# Minibinder for archaeal prefoldin subunit beta

The target is prefoldin subunit beta from Candidatus Lokiarchaeota archaeon; the sequence shown may be one domain of it. Prefoldin is a chaperone that holds unfolded proteins and passes them on for folding. The binder is a 63-residue minibinder with two short strands followed by two helices.

Target sequence: MMRLPPQLKNQYDQLIQTEQRIRQFNSQRNQWELQKATLENAISELEEAKEKNPDVEIYKNAGAILIESPNIDELLEELKEKEELLTMRLKTVKKQIDRVSQQYEQMKQKFQQSVQQMSQGQNFQAPM

Starting binder sequence: MEIKKSKNGIVIPLPDDGYIYLVNGNLDKEEKIKELAKLAGLTPEQYEEFKKAQEELEKAKKS

The two are predicted to dock like this:
Amino acid sequence: MMRLPPQLKNQYDQLIQTEQRIRQFNSQRNQWELQKATLENAISELEEAKEKNPDVEIYKNAGAILIESPNIDELLEELKEKEELLTMRLKTVKKQIDRVSQQYEQMKQKFQQSVQQMSQGQNFQAPM
Amino acid sequence: MEIKKSKNGIVIPLPDDGYIYLVNGNLDKEEKIKELAKLAGLTPEQYEEFKKAQEELEKAKKS
């Protein structure tokens, strides 16, 4: 049984739901940051190999077999395009996190204010 | 997976659960297959299946 009045229970439920959305966005951001870092490492290793080891042969997995990739420049271009896509996705999700986090903080302050007023009954605190 | 390096090769993970393998191009065919299997961390049973699959791939390319 919730101890809160119905009006505060609704506000509390909205806070919990908004916090869950922020957690989901942060999980997506972390996943994409890891993917971007993995691509950056792969690009760096391929560029180093291209410079230092002209006789290197490149293979990609395709299920249970490995297929030779004959053009390192084409592979690098493909990886760089994927990295740029992740950069754009990260920019968007960071904006989403900022917007929803700001909404959450405003809702939290209003909820805390409402709870404080109810528990004290007669006193209002001046804004700071 | 992190990047693994050996004398004759490197394995580089990709975000889509794929891998890029770099091998010394001066190795003969059998040595390249052994190096690729070593980089992939295959068991002896998996190695024999891998070797068979690579040989079938080479035959299909020539057909």

## The site and the starting interface

All structures and all outcomes on this page, good, bad or neutral, are computed; none is measured.

The site combines a strand and two helical surfaces of the target. The strand runs from Val56 to Asn61, with Leu66 and Glu68 on a neighbouring strand. One helix offers Gln35, Thr38, Leu39, Ala42, Glu45 and Leu46, and another offers Leu75 and Leu79. The site is therefore largely greasy, with acidic residues at Glu45, Asp55, Glu57 and Glu68.

In the starting model, the binder's strand 2 lies along the target strand. Binder Tyr21 and Val23 share backbone hydrogen bonds with target Tyr59 and Glu57. Binder Ile12, Leu14 and Pro15 on strand 1 cover the target helices, while Lys32, Leu36, Phe50 and Gln54 on the binder's helices reach Glu57, Tyr59 and Leu66.

The reference is the best design so far, beginning with the starting binder. Each trial changes the reference and is compared with it.

## Strand 1, strand 2 and the end of helix 2

Trial 1 combines I12A + P13F + L57F. In the reference, Ile12 sits against target Ala42 and Glu45. Pro13, beside it on strand 1, only grazes Thr38 and Ala42, and Leu57, late in helix 2, lightly meets Ile65, Leu66 and Ile67. The trial scores far below the reference, which stays. The model finds no dependable placement, so no new contacts can be read. Alanine offers less greasy surface than isoleucine, which may contribute, but the three changes cannot be separated.

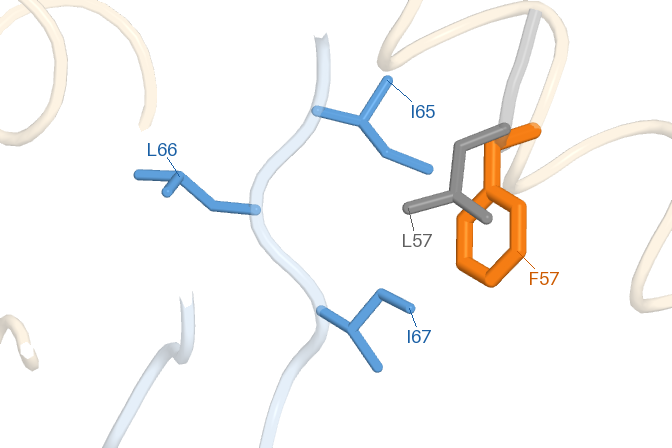
Close-up of L57F, with the old side chain in gray, the new one in orange and target residues Ile65, Leu66 and Ile67 in blue. Dashes in these pictures mark polar contacts in a single prediction; the discussion ignores those that don't recur across predictions.

Trial 2 makes P13V + L22M. Pro13 has the same slight contacts as before, and Leu22, in the middle of strand 2, rests on target Val56 and Ile58. The pair is a far poorer predicted binder, and the reference stays. Again the pose is unreliable. Methionine is greasy too, so loss of hydrophobic character does not explain the drop; its more flexible chain may fit less well.

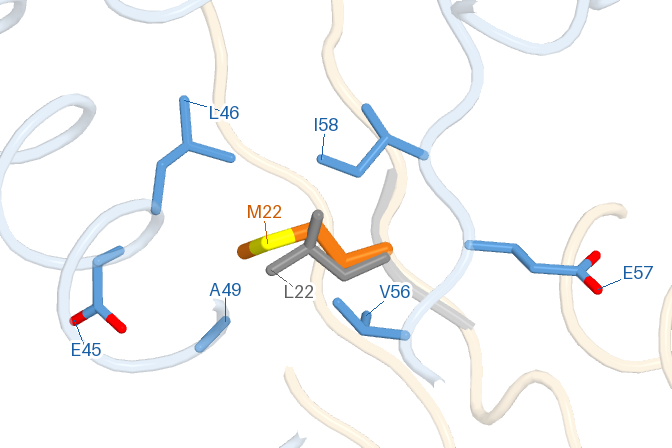
Close-up of L22M with target residues Glu45, Leu46, Ala49, Val56, Glu57 and Ile58.

Trial 3 makes Y19H + I20Q, neighbours on strand 2. Tyr19 holds target Asn61 through a backbone hydrogen bond, and Ile20 fills the space by Leu46 and Leu75. The modelled interaction gets much weaker, with no trustworthy pose, and the reference is kept. Placing polar glutamine by two leucines is a likely cost, though the histidine may share the blame.

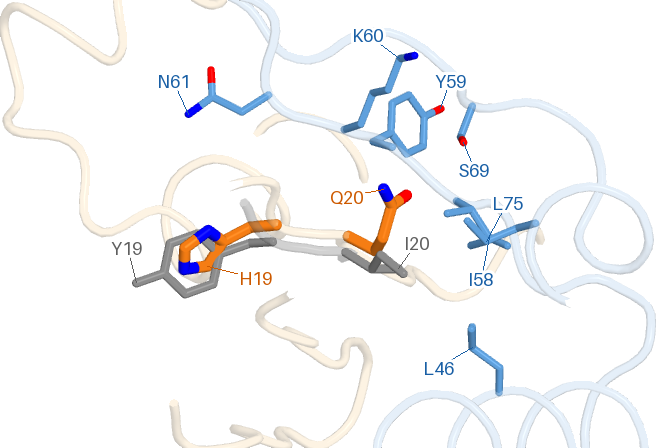
Close-up of Y19H and I20Q with target residues Leu46, Ile58, Tyr59, Lys60, Asn61, Ser69 and Leu75.

Trial 4 combines P15S + Y19F + L57D. Pro15, at the end of strand 1, covers target Gln35, Thr38 and Leu39; Tyr19 and Leu57 have the contacts already described. The combination is predicted to diminish binding sharply, and the reference stands. No contacts can be trusted here either. One plausible problem is the aspartate, which adds negative charge to a region that contains target Glu68.

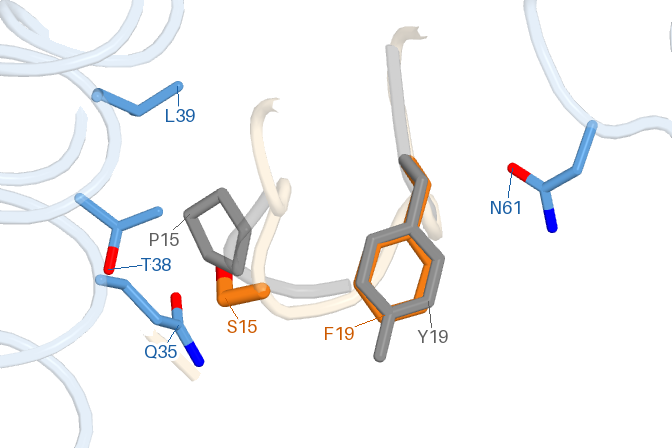
Close-up of P15S and Y19F with target residues Gln35, Thr38, Leu39 and Asn61.

## The N-terminal loop and the strand turn

Trial 5 makes I3P + G18Q + A53G. Ile3, in the N-terminal loop, lies against target Glu45. Gly18, at the start of strand 2, and Ala53, on helix 2, make only slight contacts, with Asn61 and Ile65. The result is level with the reference, which is not replaced. Pro3 now brushes Asn41 instead, the other two changed residues keep their light contacts, and unchanged Lys5 loses its salt bridge with Glu45. The contacts do not show what offsets these losses.

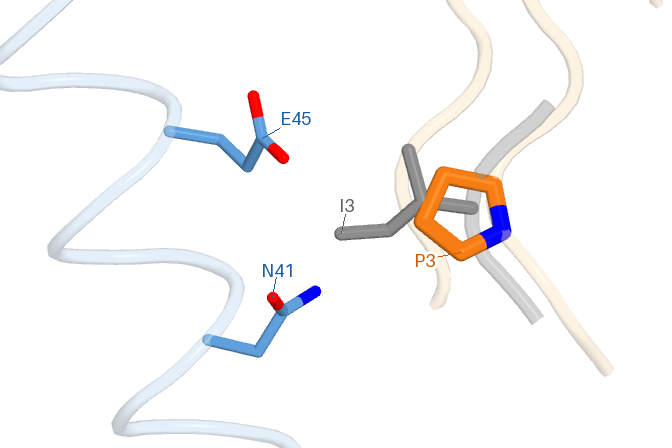
Close-up of I3P with target residues Asn41 and Glu45.

Trial 6 introduces three aromatics, I12F + P13Y + D16W. Ile12 touches Ala42 and Glu45, Pro13 grazes Thr38 and Ala42, and Asp16, in the turn between the strands, lightly meets target Lys82. The trial scores below the reference, which stays. Phe12 reaches Ala42 and Leu46, and Trp16 covers Leu39 and Lys82, but Ile3 leaves Glu45 and Pro15 leaves Gln35 and Thr38. Binder Asp17 also comes close to target Glu78, and this pairing of like charges probably hurts.

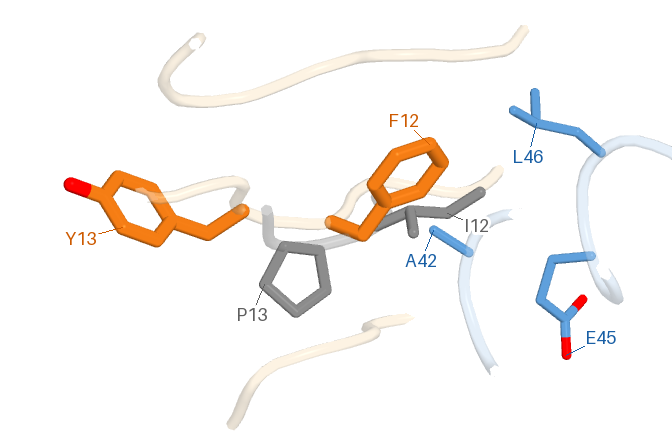
Close-up of I12F and P13Y with target residues Ala42, Glu45 and Leu46.

Trial 7 makes I12L + V23F. Ile12 is as before; Val23, on strand 2, shares backbone hydrogen bonds with Glu57 and touches both Glu57 and Tyr59. The pair is a far poorer predicted binder, so the reference remains. The model gives no reliable pose. Phenylalanine is much bulkier than valine and may crowd the strand pairing, but I12L could also matter.

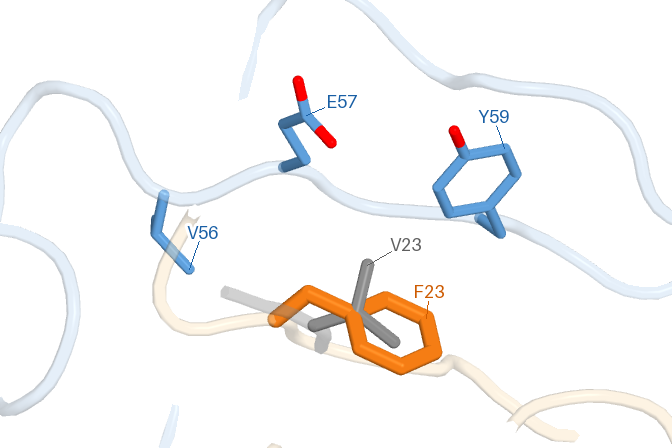
Close-up of V23F with target residues Val56, Glu57 and Tyr59.

## The charged rim and strand 2

Trial 8 combines K5R + Y19S + L57K. Lys5, in the N-terminal loop, forms a salt bridge with target Glu45, Tyr19 gives its backbone hydrogen bond to Asn61, and Leu57 has its slight contacts near Leu66. The trial scores above the reference, and all three changes are carried forward. Arg5 keeps the salt bridge and Ser19 keeps the backbone bond, while Lys57 gains a salt bridge with Glu68. Ala40 also reaches Leu66, though Gln54 loses its hydrogen bond to that residue's backbone. The new charge pair is a likely benefit, but the trial does not isolate it.

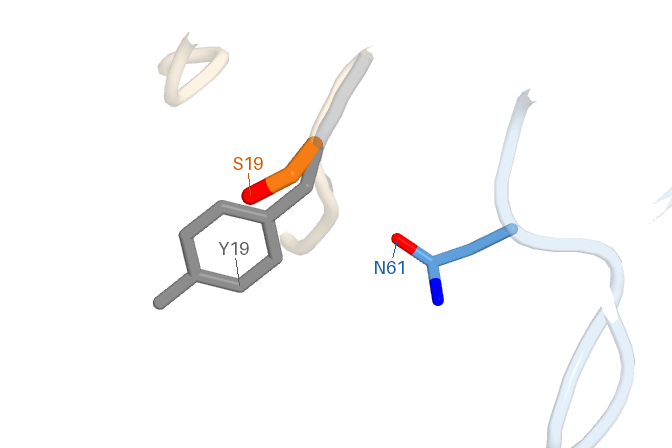
Close-up of Y19S with target residue Asn61.

Trial 9 makes L22I + N26K on the new reference. Leu22 rests on Val56 and Ile58; Asn26, in the loop before helix 1, just reaches Asp55. The modelled interaction gets weaker, and the reference stays. Ile22 adds contact with Leu46, and Lys26 lies against Asp55, so both gain neighbours. The contacts listed do not explain the loss.

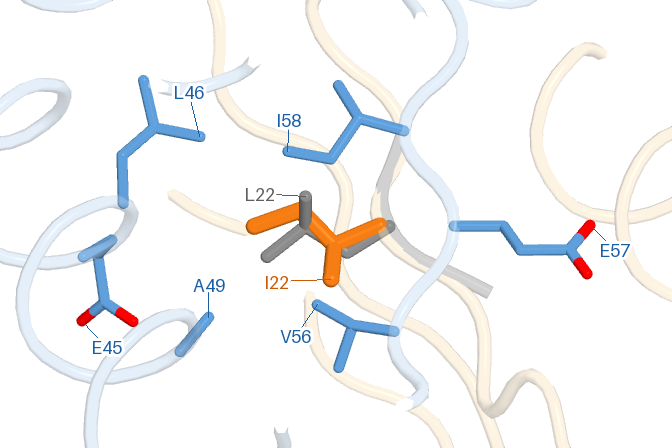
Close-up of L22I with target residues Glu45, Leu46, Ala49, Val56, Glu57 and Ile58.

Trial 10 makes I20Y + K32L. Ile20 fits against Leu46 and Leu75, and Lys32, on helix 1, forms a salt bridge with target Glu57. The pair falls far below the reference, which is retained, and its pose is unreliable. Leucine cannot pair with Glu57's charge, a probable cost, while the larger Tyr20 may add its own.

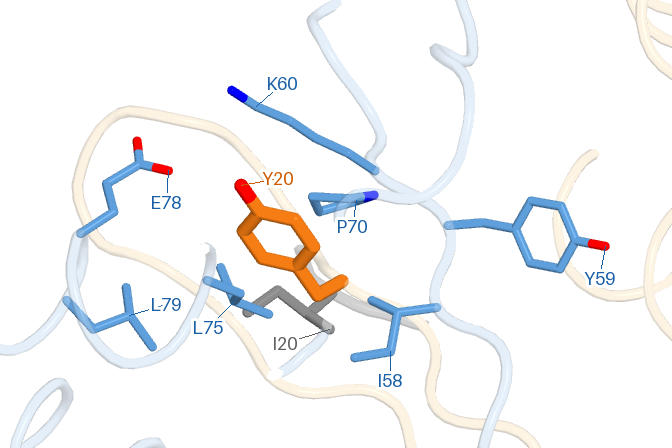
Close-up of I20Y with target residues Ile58, Tyr59, Lys60, Pro70, Leu75, Glu78 and Leu79.

Trial 11 makes I3L + L22V + A40L. Ile3 touches Glu45, Leu22 covers Val56 and Ile58, and Ala40, at the end of helix 1, meets Leu66. Binding is predicted to drop by a large margin, and the reference stays. Leu3 has only light contact with Asn41 and Glu45, Val22 keeps Val56 but not Ile58, and Leu40 still meets Leu66. Ser19's bond to Asn61 and Lys57's salt bridge with Glu68 both disappear. The shorter Val22 probably covers less of the greasy strand, but it is one change of three.

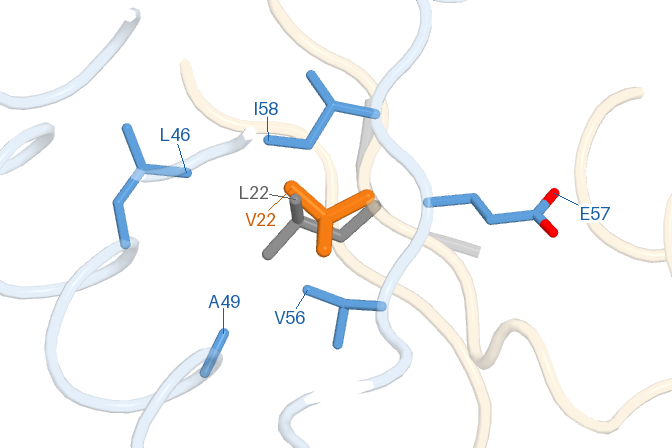
Close-up of L22V with target residues Leu46, Ala49, Val56, Glu57 and Ile58.

## The start of strand 2 and helix 1

Trial 12 makes G18N + K29L. Gly18 lightly touches Asn61, and Lys29, early in helix 1, has no lasting contact with the target. This is a better predicted binder, and both changes join the reference. Neither changed residue gains a firm contact; instead, unchanged Asn26 now hydrogen-bonds to target Asp55. That bond may help, but the contacts do not reveal which change matters.

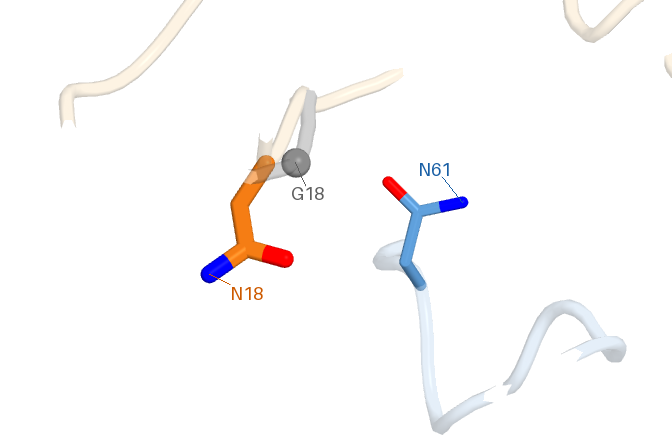
Close-up of G18N with target residue Asn61.

Trial 13 makes N18M + Y21E. Asn18 brushes Asn61; Tyr21 shares backbone hydrogen bonds with Tyr59 and lies against Tyr59 and Leu66. The trial scores far below the reference, which stays, and no pose can be relied on. A charged glutamate is a poor match for the greasy surface of Tyr59 and Leu66, a likely reason, with N18M as a second unknown.

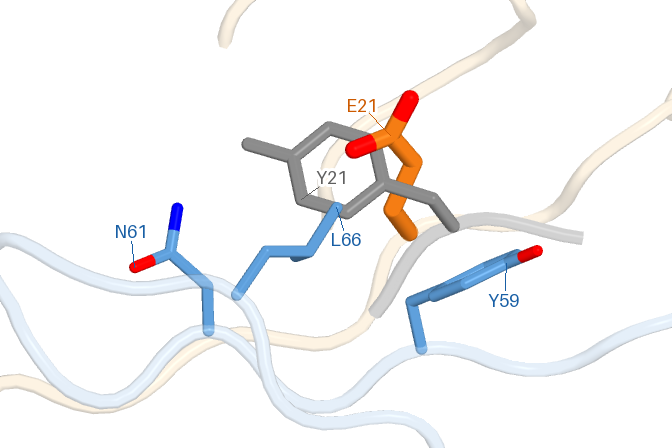
Close-up of Y21E with target residues Tyr59, Asn61 and Leu66.

## Strand 1 and the helix 2 side

Trial 14 makes I12V + Q46E. In this reference Ile12 reaches Ala42, Glu45 and Leu46, while Gln46, at the start of helix 2, grazes target Ala64. The pair is a poorer predicted binder, and the reference stays. Val12 loses Leu46, Glu46 still only skims Ala64, Ser19 loses its bond to Asn61, and Ile20 loses Leu75. Valine's smaller side chain plausibly explains the lost reach to Leu46.

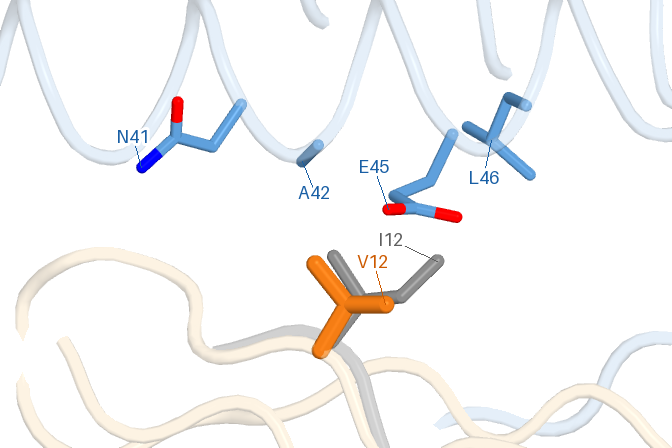
Close-up of I12V with target residues Asn41, Ala42, Glu45 and Leu46.

Trial 15 makes L22I + L42F. Leu22 covers Val56 and Ile58, and Leu42, in the loop between the helices, lightly touches Ala64. The modelled interaction gets much weaker, leaving the reference in place. Ile22 contacts Leu46 and Val56 but loses Ile58; Phe42 gains Ile65 and Leu66. Elsewhere Ile12 loses Leu46 and Asn26 loses Asp55. The larger Phe42 may disturb the fit, though L22I is also present.

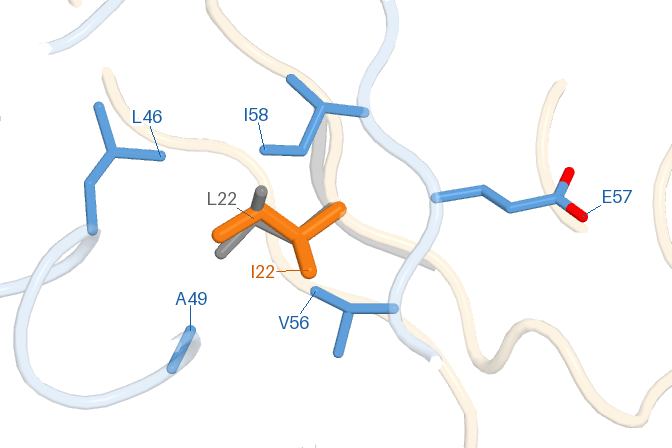
Close-up of L22I with target residues Leu46, Ala49, Val56, Glu57 and Ile58.

Trial 16 makes S6T + I12V + L22I. Ser6, in the N-terminal loop, has no lasting target contact; Ile12 and Leu22 are as in the reference. The trio is predicted to diminish binding greatly, and the reference stays. Thr6 remains without a partner, Val12 again loses Leu46, and Ile22 touches Leu46, Ala49, Val56 and Ile58. Asn26 releases Asp55. Losing that polar contact may contribute, but the contacts alone do not account for so large a fall.

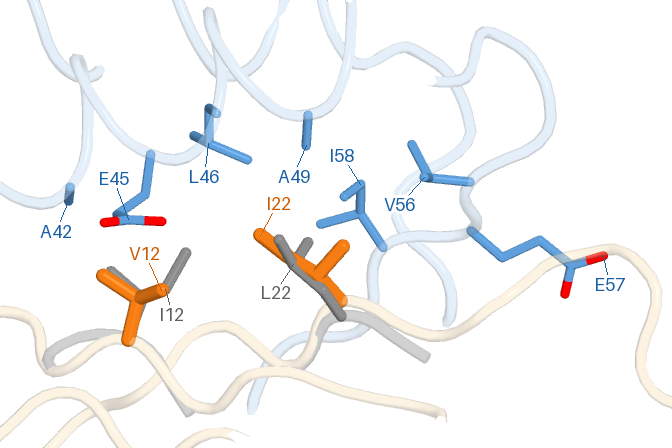
Close-up of I12V and L22I with target residues Ala42, Glu45, Leu46, Ala49, Val56, Glu57 and Ile58.

Trial 17 makes R5K + F50H. Arg5 has its salt bridge with Glu45, and Phe50, on helix 2, sits against Tyr59 and Leu66. The trial scores far below the reference, which stays. Lys5 now only skims Glu45, and His50 moves to Ala64. Ser19 and Asn26 lose their hydrogen bonds to Asn61 and Asp55. Histidine is more polar than phenylalanine and probably suits this greasy patch less, although the weakened charge pair may add to the loss.

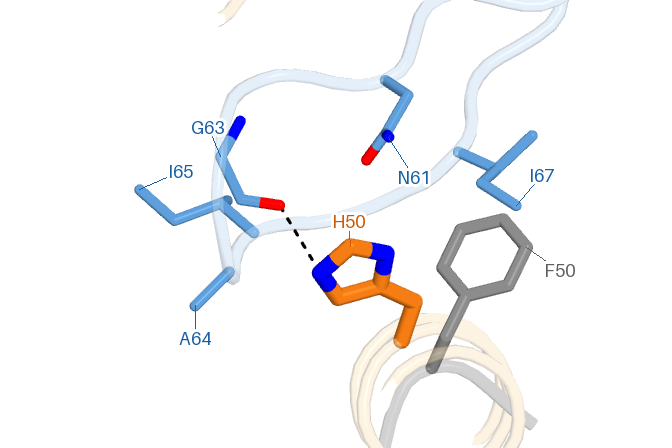
Close-up of F50H, with the old binder laid onto the new pose, and target residues Asn61, Gly63, Ala64, Ile65 and Ile67.

Trial 18 makes I10T + Q46E. Ile10, on strand 1, lightly touches Glu45, and Gln46 grazes Ala64. The prediction is essentially unchanged, and the reference stays. Thr10 keeps its slight contact, Glu46 sits more fully against Ala64, and Asn18 gains Asn61, while Asn26 loses Asp55. Small gains and losses may balance, as both changed side chains begin at the margin of the interface.

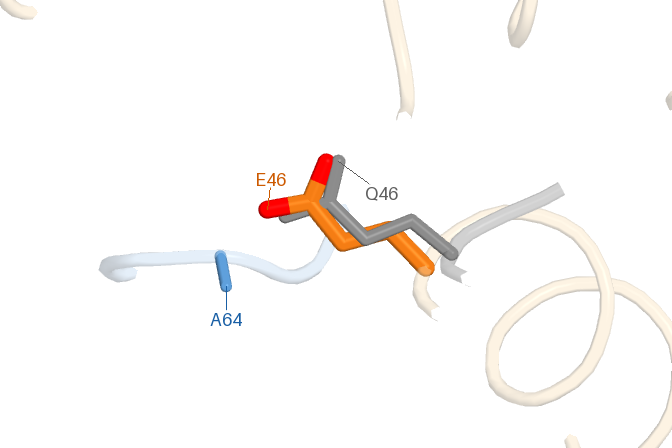
Close-up of Q46E with target residue Ala64.

## The final complex

The overall best is the reference set in trial 12. It carries K5R + Y19S + L57K + G18N + K29L and is a better predicted binder than the start, with a confidently modelled interface.

Final binder sequence: MEIKRSKNGIVIPLPDDNSIYLVNGNLDLEEKIKELAKLAGLTPEQYEEFKKAQEEKEKAKKS

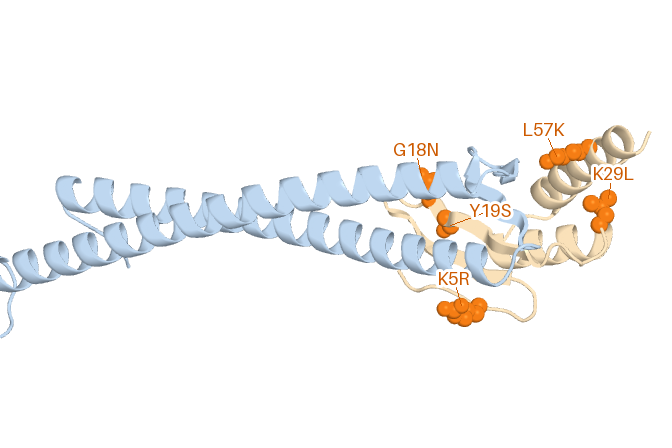
The whole final complex, with the target in pale blue, the binder in pale orange and the side chains that differ from the start as orange spheres.

## What this target wants from a binder

The predictions favor a greasy strand 2 on the target's strand and helices. Ile20 belongs by Leu46 and Leu75, Tyr21 by Tyr59 and Leu66, Leu22 by Val56 and Ile58, and Val23 by Glu57 and Tyr59. Leu22 looks particularly sensitive: methionine, isoleucine and valine all appear in trials that score lower, though always with other changes. Position 19 asks less of its side chain, since serine keeps the backbone bond to Asn61 in the better design.

On strand 1, Ile12 is the favored residue against Ala42, Glu45 and Leu46. Alanine, phenylalanine, leucine and valine all occur in poorer trials, again never alone. Leu14 and Pro15 complete this side in the final model. On the helices, Leu36, Ala40 and Phe50 serve the patch around Leu66.

Around the edge, basic side chains suit the acidic target: Arg5 with Glu45, Lys32 with Glu57 and Lys57 with Glu68. Asn26 can add a hydrogen bond to Asp55, but trial 18 loses it without a predicted penalty, so it seems helpful at most.

The predictions advise against polar or charged replacements at Ile20, Tyr21 and Phe50, acidic residues near Glu68 or Glu78, and extra bulk at Val23. These cautions come from combined changes, so single changes at each position would be the clearest next test. Light-contact positions such as Ile10 and Gln46 appear more tolerant.